# Editing a helical minibinder against a DUF86 protein

The site on this DUF86 domain-containing protein from Actinomycetes poses a problem of mixed chemistry. A patch of hydrophobic side chains lies among amides, charged groups and exposed backbone, so a binder has to cover the patch without stranding the polar groups around it. The starting design, a 71-residue minibinder, meets this surface with two helices.

Target: MRRDAVFLADIVLSADKVAAYLQGLSREHFGADELRQDAVIRHLSLIGEAASSISEETRAQRPDIPWRLVRGMRNMLIHQYFDVDLDIVYNTATINVPVLAEQAIEFLDILDPELGEKLRGRDARADHSE

Starting design: MARFRFAGLSRSARRRLGRRRARQFLAWMTQFYEFFQRARKNGENGEEIEELLEEFEEQVRRYLRYYREAQ

Folding the sequences together gives this model.
């Protein structure tokens, strides 16, 4: 089975998809676009699954990431026999997913620096304020 | 937590790191709040809510310790 670093990479890649689907999209337009709603919800579920698959020993290295909250996102999506709260979906996707991706790539750089560099190398651009 | 200590950083780098850490913390605190409100409205599992509250409290304590050490 793949190691925890691969699960962190999966989080980053799904976060990229979410960002792409929502680029420039207002909450109002998101609410009218069922295809994008479904795509975003699918990737939020994939993020929660990847986070749940990371071992407890690995998660304990970054306790500042709220791992139980992140897993809770997946459980909310799995219980979608009730109306999905699109405000929570939109806010999670636009606010929390980018923060999680930032933390995940930082953690990946520690666990598997080669894989972390490969993911960042995709964009090549860096914020020079660093 | 120890990875965010300011040893060896310039003053401007310390400020940028501090702002990033504050933004990350605030984003997660807001998400905790939204989950608590949703769970109360829907009558969600009480045990799961209590565990999220414990995680929320732990995250607040970690951030306050970090902030005090950064001063």
């Amino acid at each position: 089975m793949r190691r925890d670093a691969v699960f962190l990479a999966d989080i980053v890649l799904s976060a990229d998809k979410v960002a792409a689907y929502l680029q420039g999209l207002s909450r109002e337009h998101f609410g009218a676009d069922e295809l994008r709603q479904d795509a975003v919800i699918r990737h939020l579920s994939l993020i929660g699954e990847a986070a749940s698959s990371i071992s407890e020993e690995t998660r304990a290295q970054r306790p500042d990431i709220p791992w139980r909250l992140v897993r809770g996102m997946r459980n909310m999506l799995i219980h979608q026999y009730f109306d999905v709260d699109l405000d929570i979906v939109y806010n999670t996707a636009t606010i929390n997913v980018p923060v999680l991706a930032e933390q995940a790539i930082e953690f990946l750089d520690i666990l598997d620096p080669e894989l972390g560099e490969k993911l960042r190398g995709r964009d090549a651009r860096a914020d020079h304020s660093e | 937590m120890a990875r965010f200590r300011f040893a060896g950083l310039s003053r401007s780098a310390r400020r940028r790191l501090g702002r990033r850490r504050a933004r990350q913390f605030l984003a997660w605190m807001t998400q905790f709040y939204e989950f608590f409100q949703r769970a109360r409205k829907n009558g969600e599992n009480g045990e799961e809510i209590e565990e999220l509250l414990e995680e929320f409290e732990e995250q607040v304590r970690r951030y306050l310790r970090y902030y005090r050490e950064a001063q």

All structures and binding effects here come from a model, and nothing has been measured. Each variant is built on and compared with the working design, the best so far. Edits always refer to binder residues.

## E55M

E55M is predicted to diminish binding sharply. In helix 2, E55 lies against the target's P66 and R68 and hydrogen-bonds to the backbone of W67, R68 and L69. Methionine has no carboxylate for such bonds, but the variant cannot be placed reliably on the target, so the cause stays uncertain. The edit is dropped.

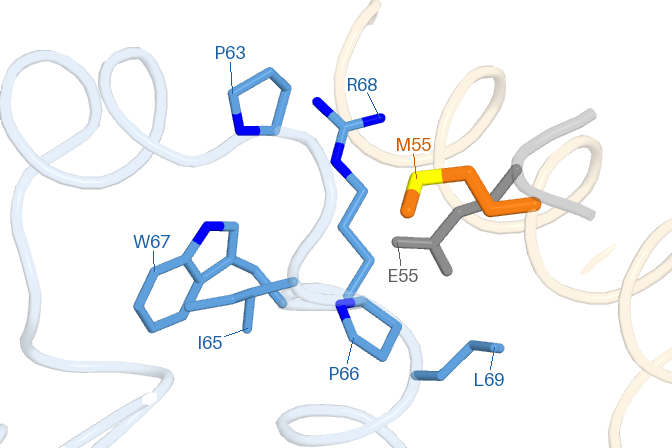
E55M beside target P66, W67, R68 and L69, with the old side chain gray, the new one orange and target residues blue. Here and below, any dashes link polar atoms that lie close in one sampled model; a bond that most other predictions lack is treated as absent in the text.

## F32Y and E34L

Together, F32Y and E34L bring a large predicted loss of binding. Both sit in helix 1, where F32 rests on target P66 and L69 and E34 hydrogen-bonds to target N91. The variant has no dependable binding geometry. A hydroxyl in a nonpolar spot or the missing hydrogen bond could be responsible, and neither edit is kept.

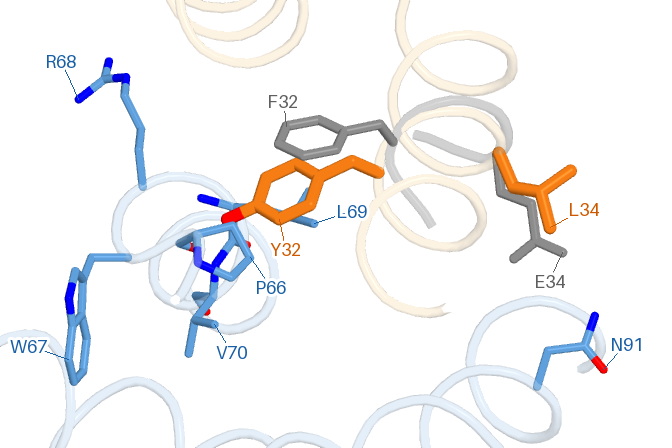
F32Y and E34L laid onto the earlier design's pose, near target P66, L69 and N91.

## Q31L and R62H

The pair Q31L and R62H is predicted to boost binding. Q31, in helix 1, touches target L69 and N96 and hydrogen-bonds to T92, whereas leucine simply sits against T92 and N96. In helix 2, histidine keeps arginine's contact with target P63. Leucine may be cheaper to bury than an amide, though the credit cannot be divided. Both edits enter the working design, despite a few contacts lost elsewhere.

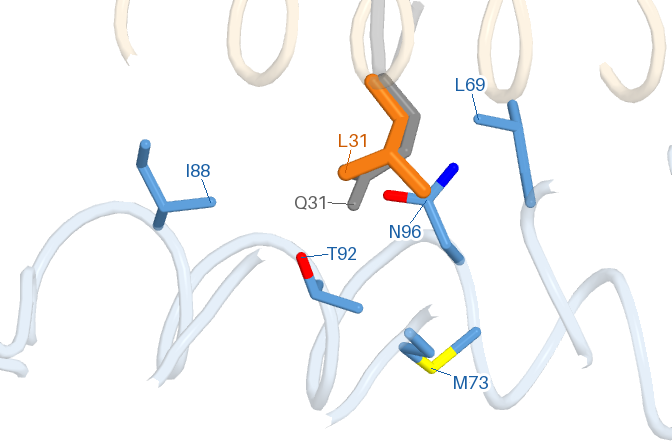
Q31L among target L69, T92 and N96.

## E34D and E55F

With E34D and E55F, predicted binding is essentially unchanged. Aspartate keeps the contact E34 now makes with target I88. E55, here touching target P66, R68 and L69, gives way to a ring that reaches only L69. New contacts from binder Q24 and W28 may compensate. The working design stays as it is.

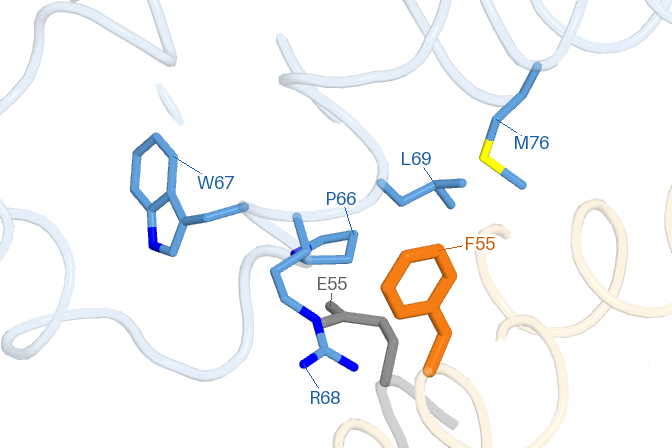
E55F near target P66, R68 and L69.

## A2Y and W28F

A2Y with W28F is predicted to diminish binding greatly. A2, in a loop, only grazes target I110. W28, in helix 1, nestles among target P66, V70, N96, V99 and L100 and hydrogen-bonds to Q103. Phenylalanine is smaller and lacks the indole NH, making it the likelier cause, although no trustworthy complex emerges to check. Both are discarded.

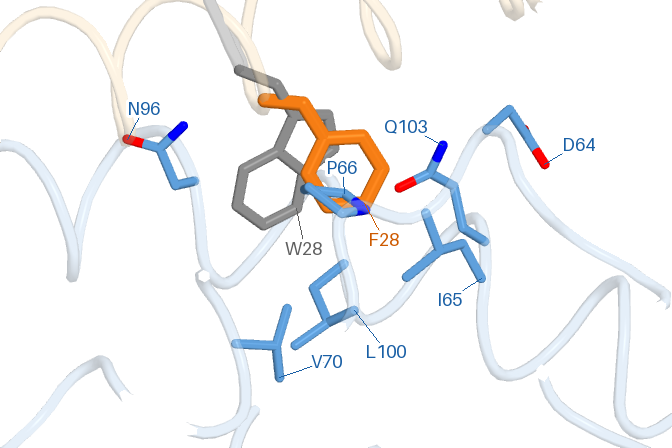
W28F laid onto the earlier design's pose, among target P66, V70, L100 and Q103.

## A27F and E34Y

Predicted binding falls steeply with A27F and E34Y. Position 27, in helix 1, keeps its backbone hydrogen bond to target N96, and its new ring reaches I95 and V99. Tyrosine touches target I88 as E34 does. These contacts do not explain the loss, and the pair is set aside.

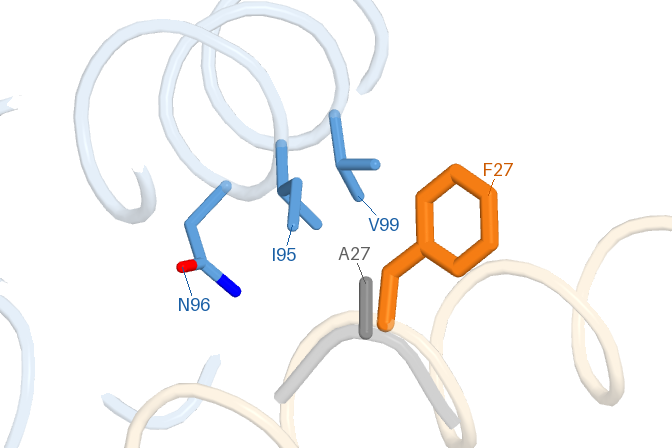
A27F beside target I95, N96 and V99.

## E54S and H62F

E54S and H62F leave predicted binding about level. In helix 2, serine gives up E54's marginal contact with target R68, while phenylalanine takes over histidine's place on P63. Either ring seems able to cover that proline. Neither edit is carried forward.

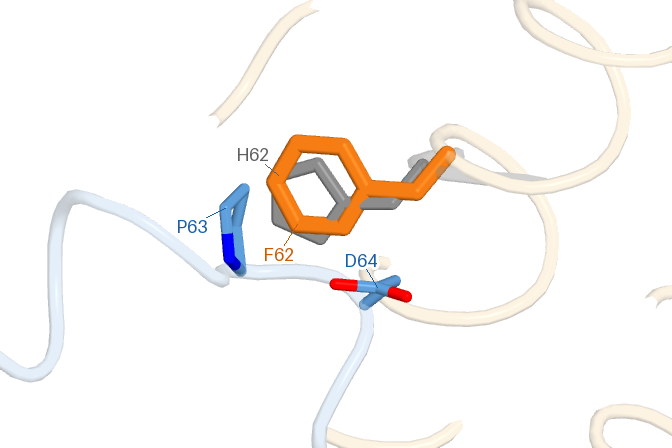
H62F near target P63 and D64.

## W28R and R38W

Combining W28R and R38W is predicted to diminish binding severely. The first puts a charge into tryptophan's largely hydrophobic seat. The second removes a helix 1 arginine that lies on target M76 and I88 and hydrogen-bonds to the backbone of M76 and D83. Either could explain why the model finds no convincing complex, and both are dropped.

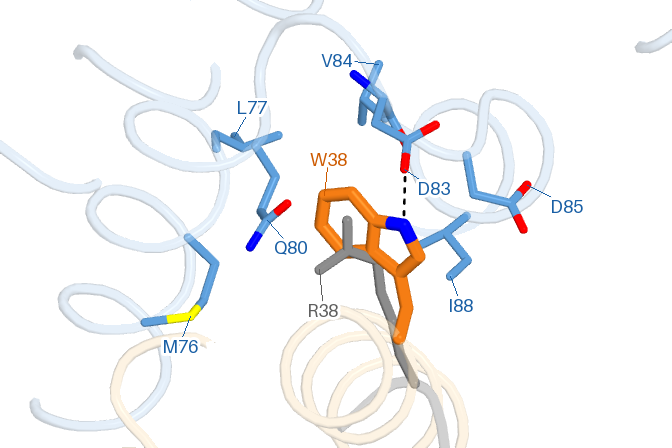
R38W near target M76, D83 and I88.

## N42K

N42K makes no appreciable difference to predicted binding. N42, in helix 1, just brushes target Q80, and lysine finds no lasting partner. The position appears peripheral, and asparagine stays.

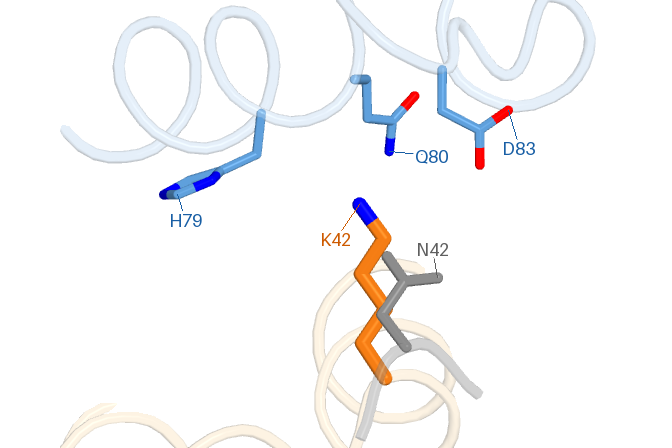
N42K near target H79, Q80 and D83.

## T30G

T30G is predicted to boost binding. Neither residue makes a persistent target contact from this helix 1 position, so contacts offer no explanation. Glycine usually destabilizes helices, but here it might let the neighboring interface residues settle differently. It joins the working design.

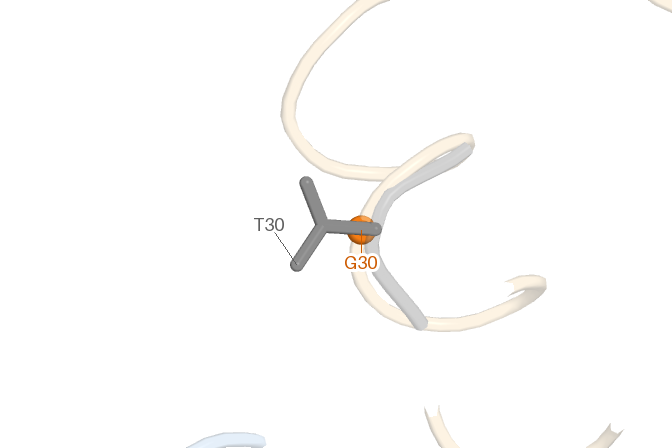
T30G, with no target residue close enough to be drawn.

## R38Y and H62K

A large drop in predicted binding follows R38Y and H62K. Tyrosine keeps R38's contact with target M76 but trades I88 for Q80, and lysine hardly reaches the target P63 that histidine covers. Losing the charge near target D83 and D85 could matter, as could uncovering the proline. Neither edit is retained.

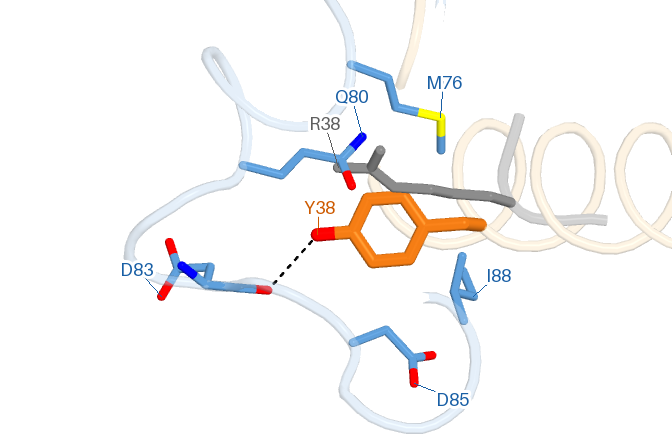
R38Y among target M76, Q80, D85 and I88.

## R38K

For R38K, the prediction is little change in binding. Lysine stays on target I88 but loses M76. Set beside the two aromatic variants, this suggests that a flexible cation suits the position, although both of those carry second edits. Arginine remains.

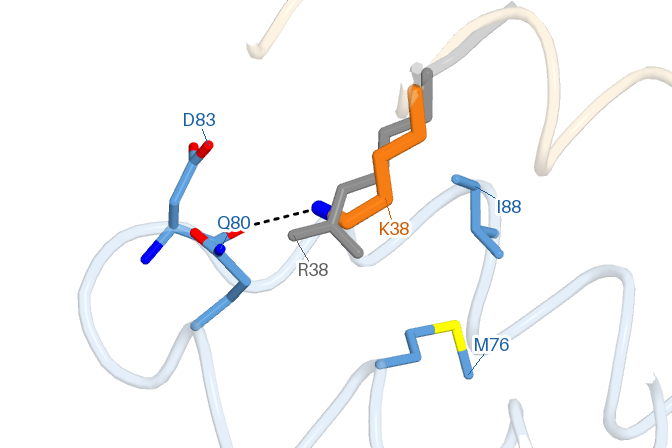
R38K near target M76, D83 and I88.

## N42K and E55L

N42K paired with E55L is predicted to diminish binding. Lysine gains only a glancing contact with target Q80. Leucine keeps target R68 but loses E55's contacts with P66 and L69 and its hydrogen bonds to the R68 and L69 backbone. Since N42K alone is neutral on an earlier working design, leucine is the likelier cause. Both are left out.

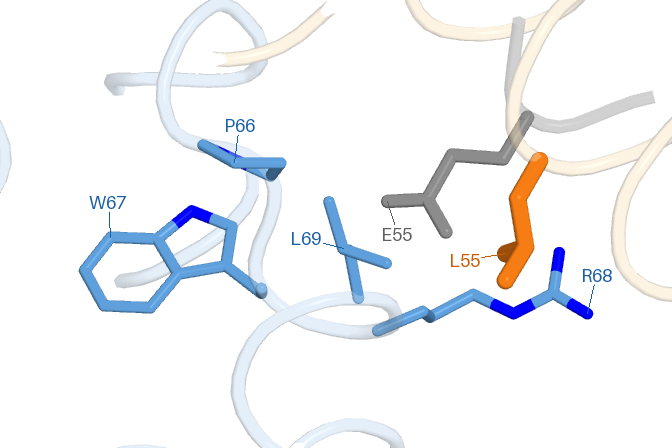
E55L beside target P66, R68 and L69.

## E55S

Predicted binding holds roughly steady with E55S. Serine, like leucine, touches only target R68 and makes none of the backbone hydrogen bonds. Those bonds therefore seem dispensable, and the contacts alone do not explain why serine is tolerated better. E55 stays.

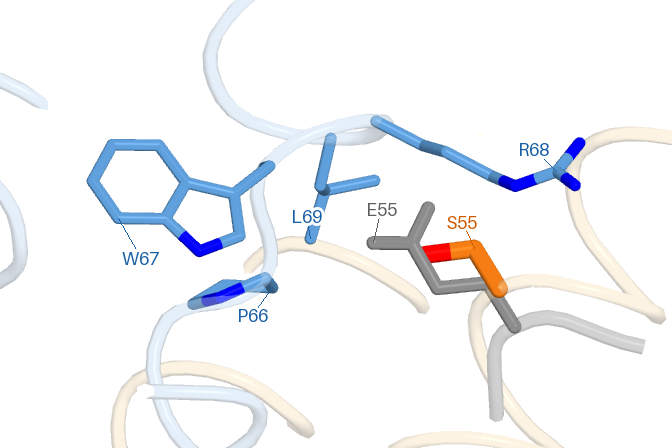
E55S beside target P66, R68 and L69.

## A13Q and F35L

A13Q and F35L are together predicted to boost binding. Position 13, in helix 1, has no stable target contact before or after. Farther along that helix, F35 lies on target L69, G72, M73 and M76, while leucine keeps L69 and M76 and reaches I88. Binder L31 also gains target M76, and binder Q24 and E34 gain hydrogen bonds to E106 and N91. The smaller side chain may seat the helix better, though its effect is not isolated. Both edits are carried forward.

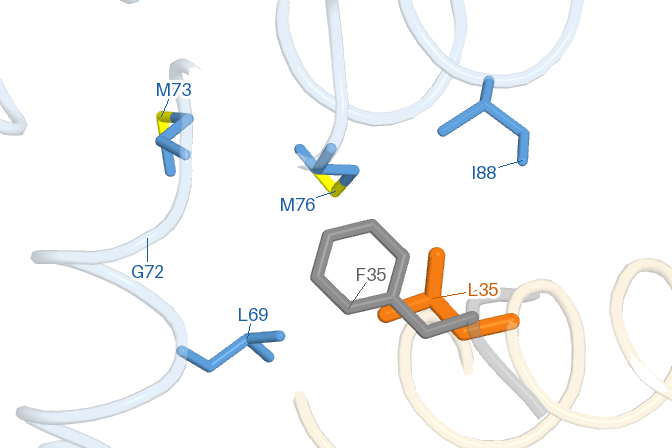
F35L among target L69, M73, M76 and I88.

## R21F

R21F is predicted to diminish binding. In helix 1, R21 forms a salt bridge with target E106, despite lying near the target's own R62. Phenylalanine engages neither, and binder Q24 also loses its hydrogen bond to E106. The attraction apparently outweighs the nearby like charge, and arginine is kept.

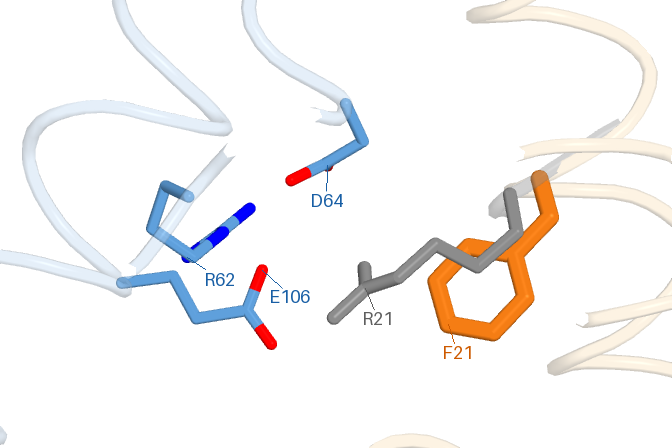
R21F near target R62, D64 and E106.

## Q24A and E48R

With Q24A and E48R, the model predicts much weaker binding. Q24, in helix 1, touches target V99 and Q103 and hydrogen-bonds to E102 and E106, while alanine retains only V99. Binder R21 and R23 lose their salt bridges too. In helix 2, position 48 goes from no regular contact to skimming target N75. The broken polar network is the more plausible cause, and both edits are dropped.

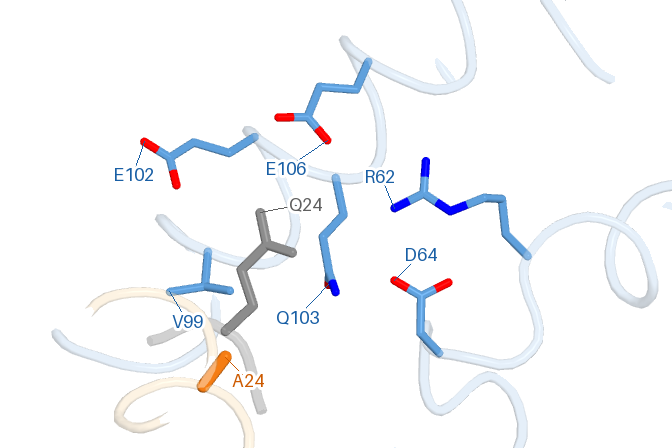
Q24A among target V99, E102, Q103 and E106.

## R21N and E54W

R21N plus E54W is predicted to diminish binding. Asparagine loses the salt bridge to target E106, and binder Q24 again loses its bond there. Tryptophan leans on target R68 but cannot replace the salt bridge E54 now makes with it. Either lost ion pair could contribute, so neither edit is singled out, and neither is kept.

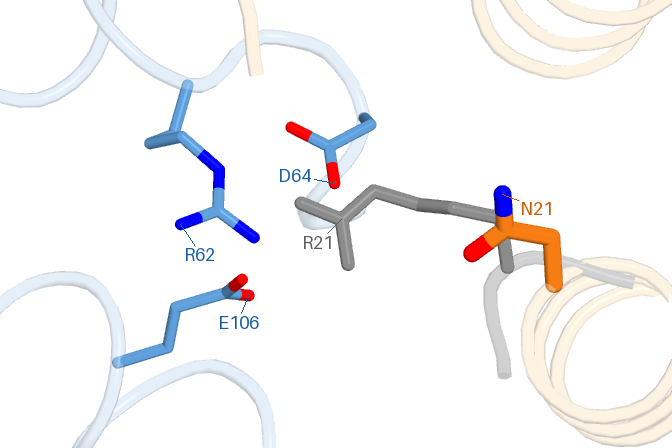
R21N near target R62, D64 and E106.

## A27Q and E55F

The model expects A27Q and E55F to diminish binding. Glutamine keeps A27's contacts with target N96 and V99 and adds I95. Phenylalanine retains target P66 and L69 but loses R68 and the backbone hydrogen bonds. E55F is tolerated in an earlier pair, which hints that bulk at 27 is the problem, although the working design has since changed. Both are discarded.

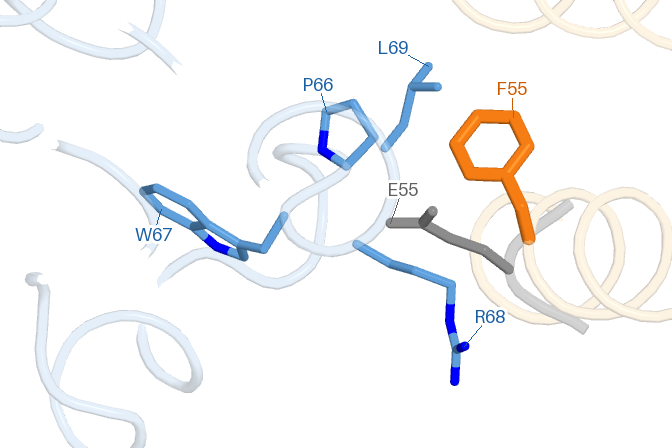
E55F against target P66, R68 and L69.

## What this target wants from a binder

The best design carries A13Q, T30G, Q31L, F35L and R62H. It is predicted to bind far better than the start, with a confidently modelled interface.

Final design: MARFRFAGLSRSQRRRLGRRRARQFLAWMGLFYELFQRARKNGENGEEIEELLEEFEEQVRHYLRYYREAQ

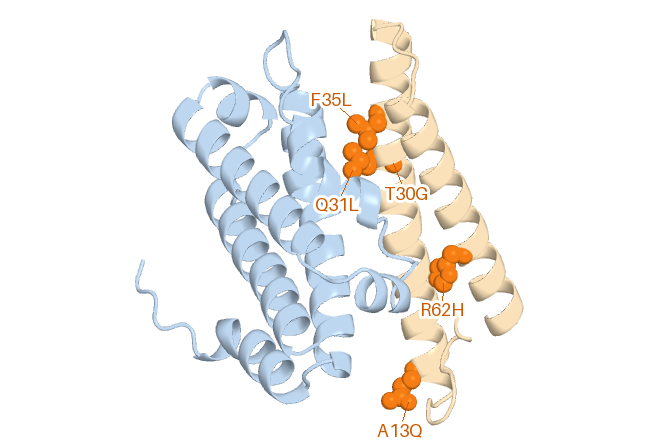
The whole final complex, with the target pale blue, the binder pale orange and side chains that differ from the start as orange spheres.

The predictions favor a hydrophobic center on helix 1. Binder W28 fills the space among target P66, L69, V70, V99 and L100 while hydrogen-bonding to Q103. Binder F32 covers P66 and L69, and leucines at 31 and 35 cover L69 and M76, though each leucine arrives with a second edit. Small residues are favored at 27 and, for reasons the contacts do not show, at 30.

Around that center, the predictions favor complementary polar groups. Binder R20, R21, R23 and Q24 face target E102 and E106, and binder E34 meets N91. Position 38 takes arginine or lysine beside target I88. On helix 2, E54 and E58 pair with target R68, E55 meets the backbone from W67 to L69, with serine tolerated in its place, and a ring at 62 covers target P63.

The clearest things to avoid are phenylalanine at 21 and methionine at 55, each predicted to diminish binding on its own. Paired edits also argue, less directly, against replacing W28, trimming Q24, enlarging A27, or putting leucine at 55 or an aromatic at 38.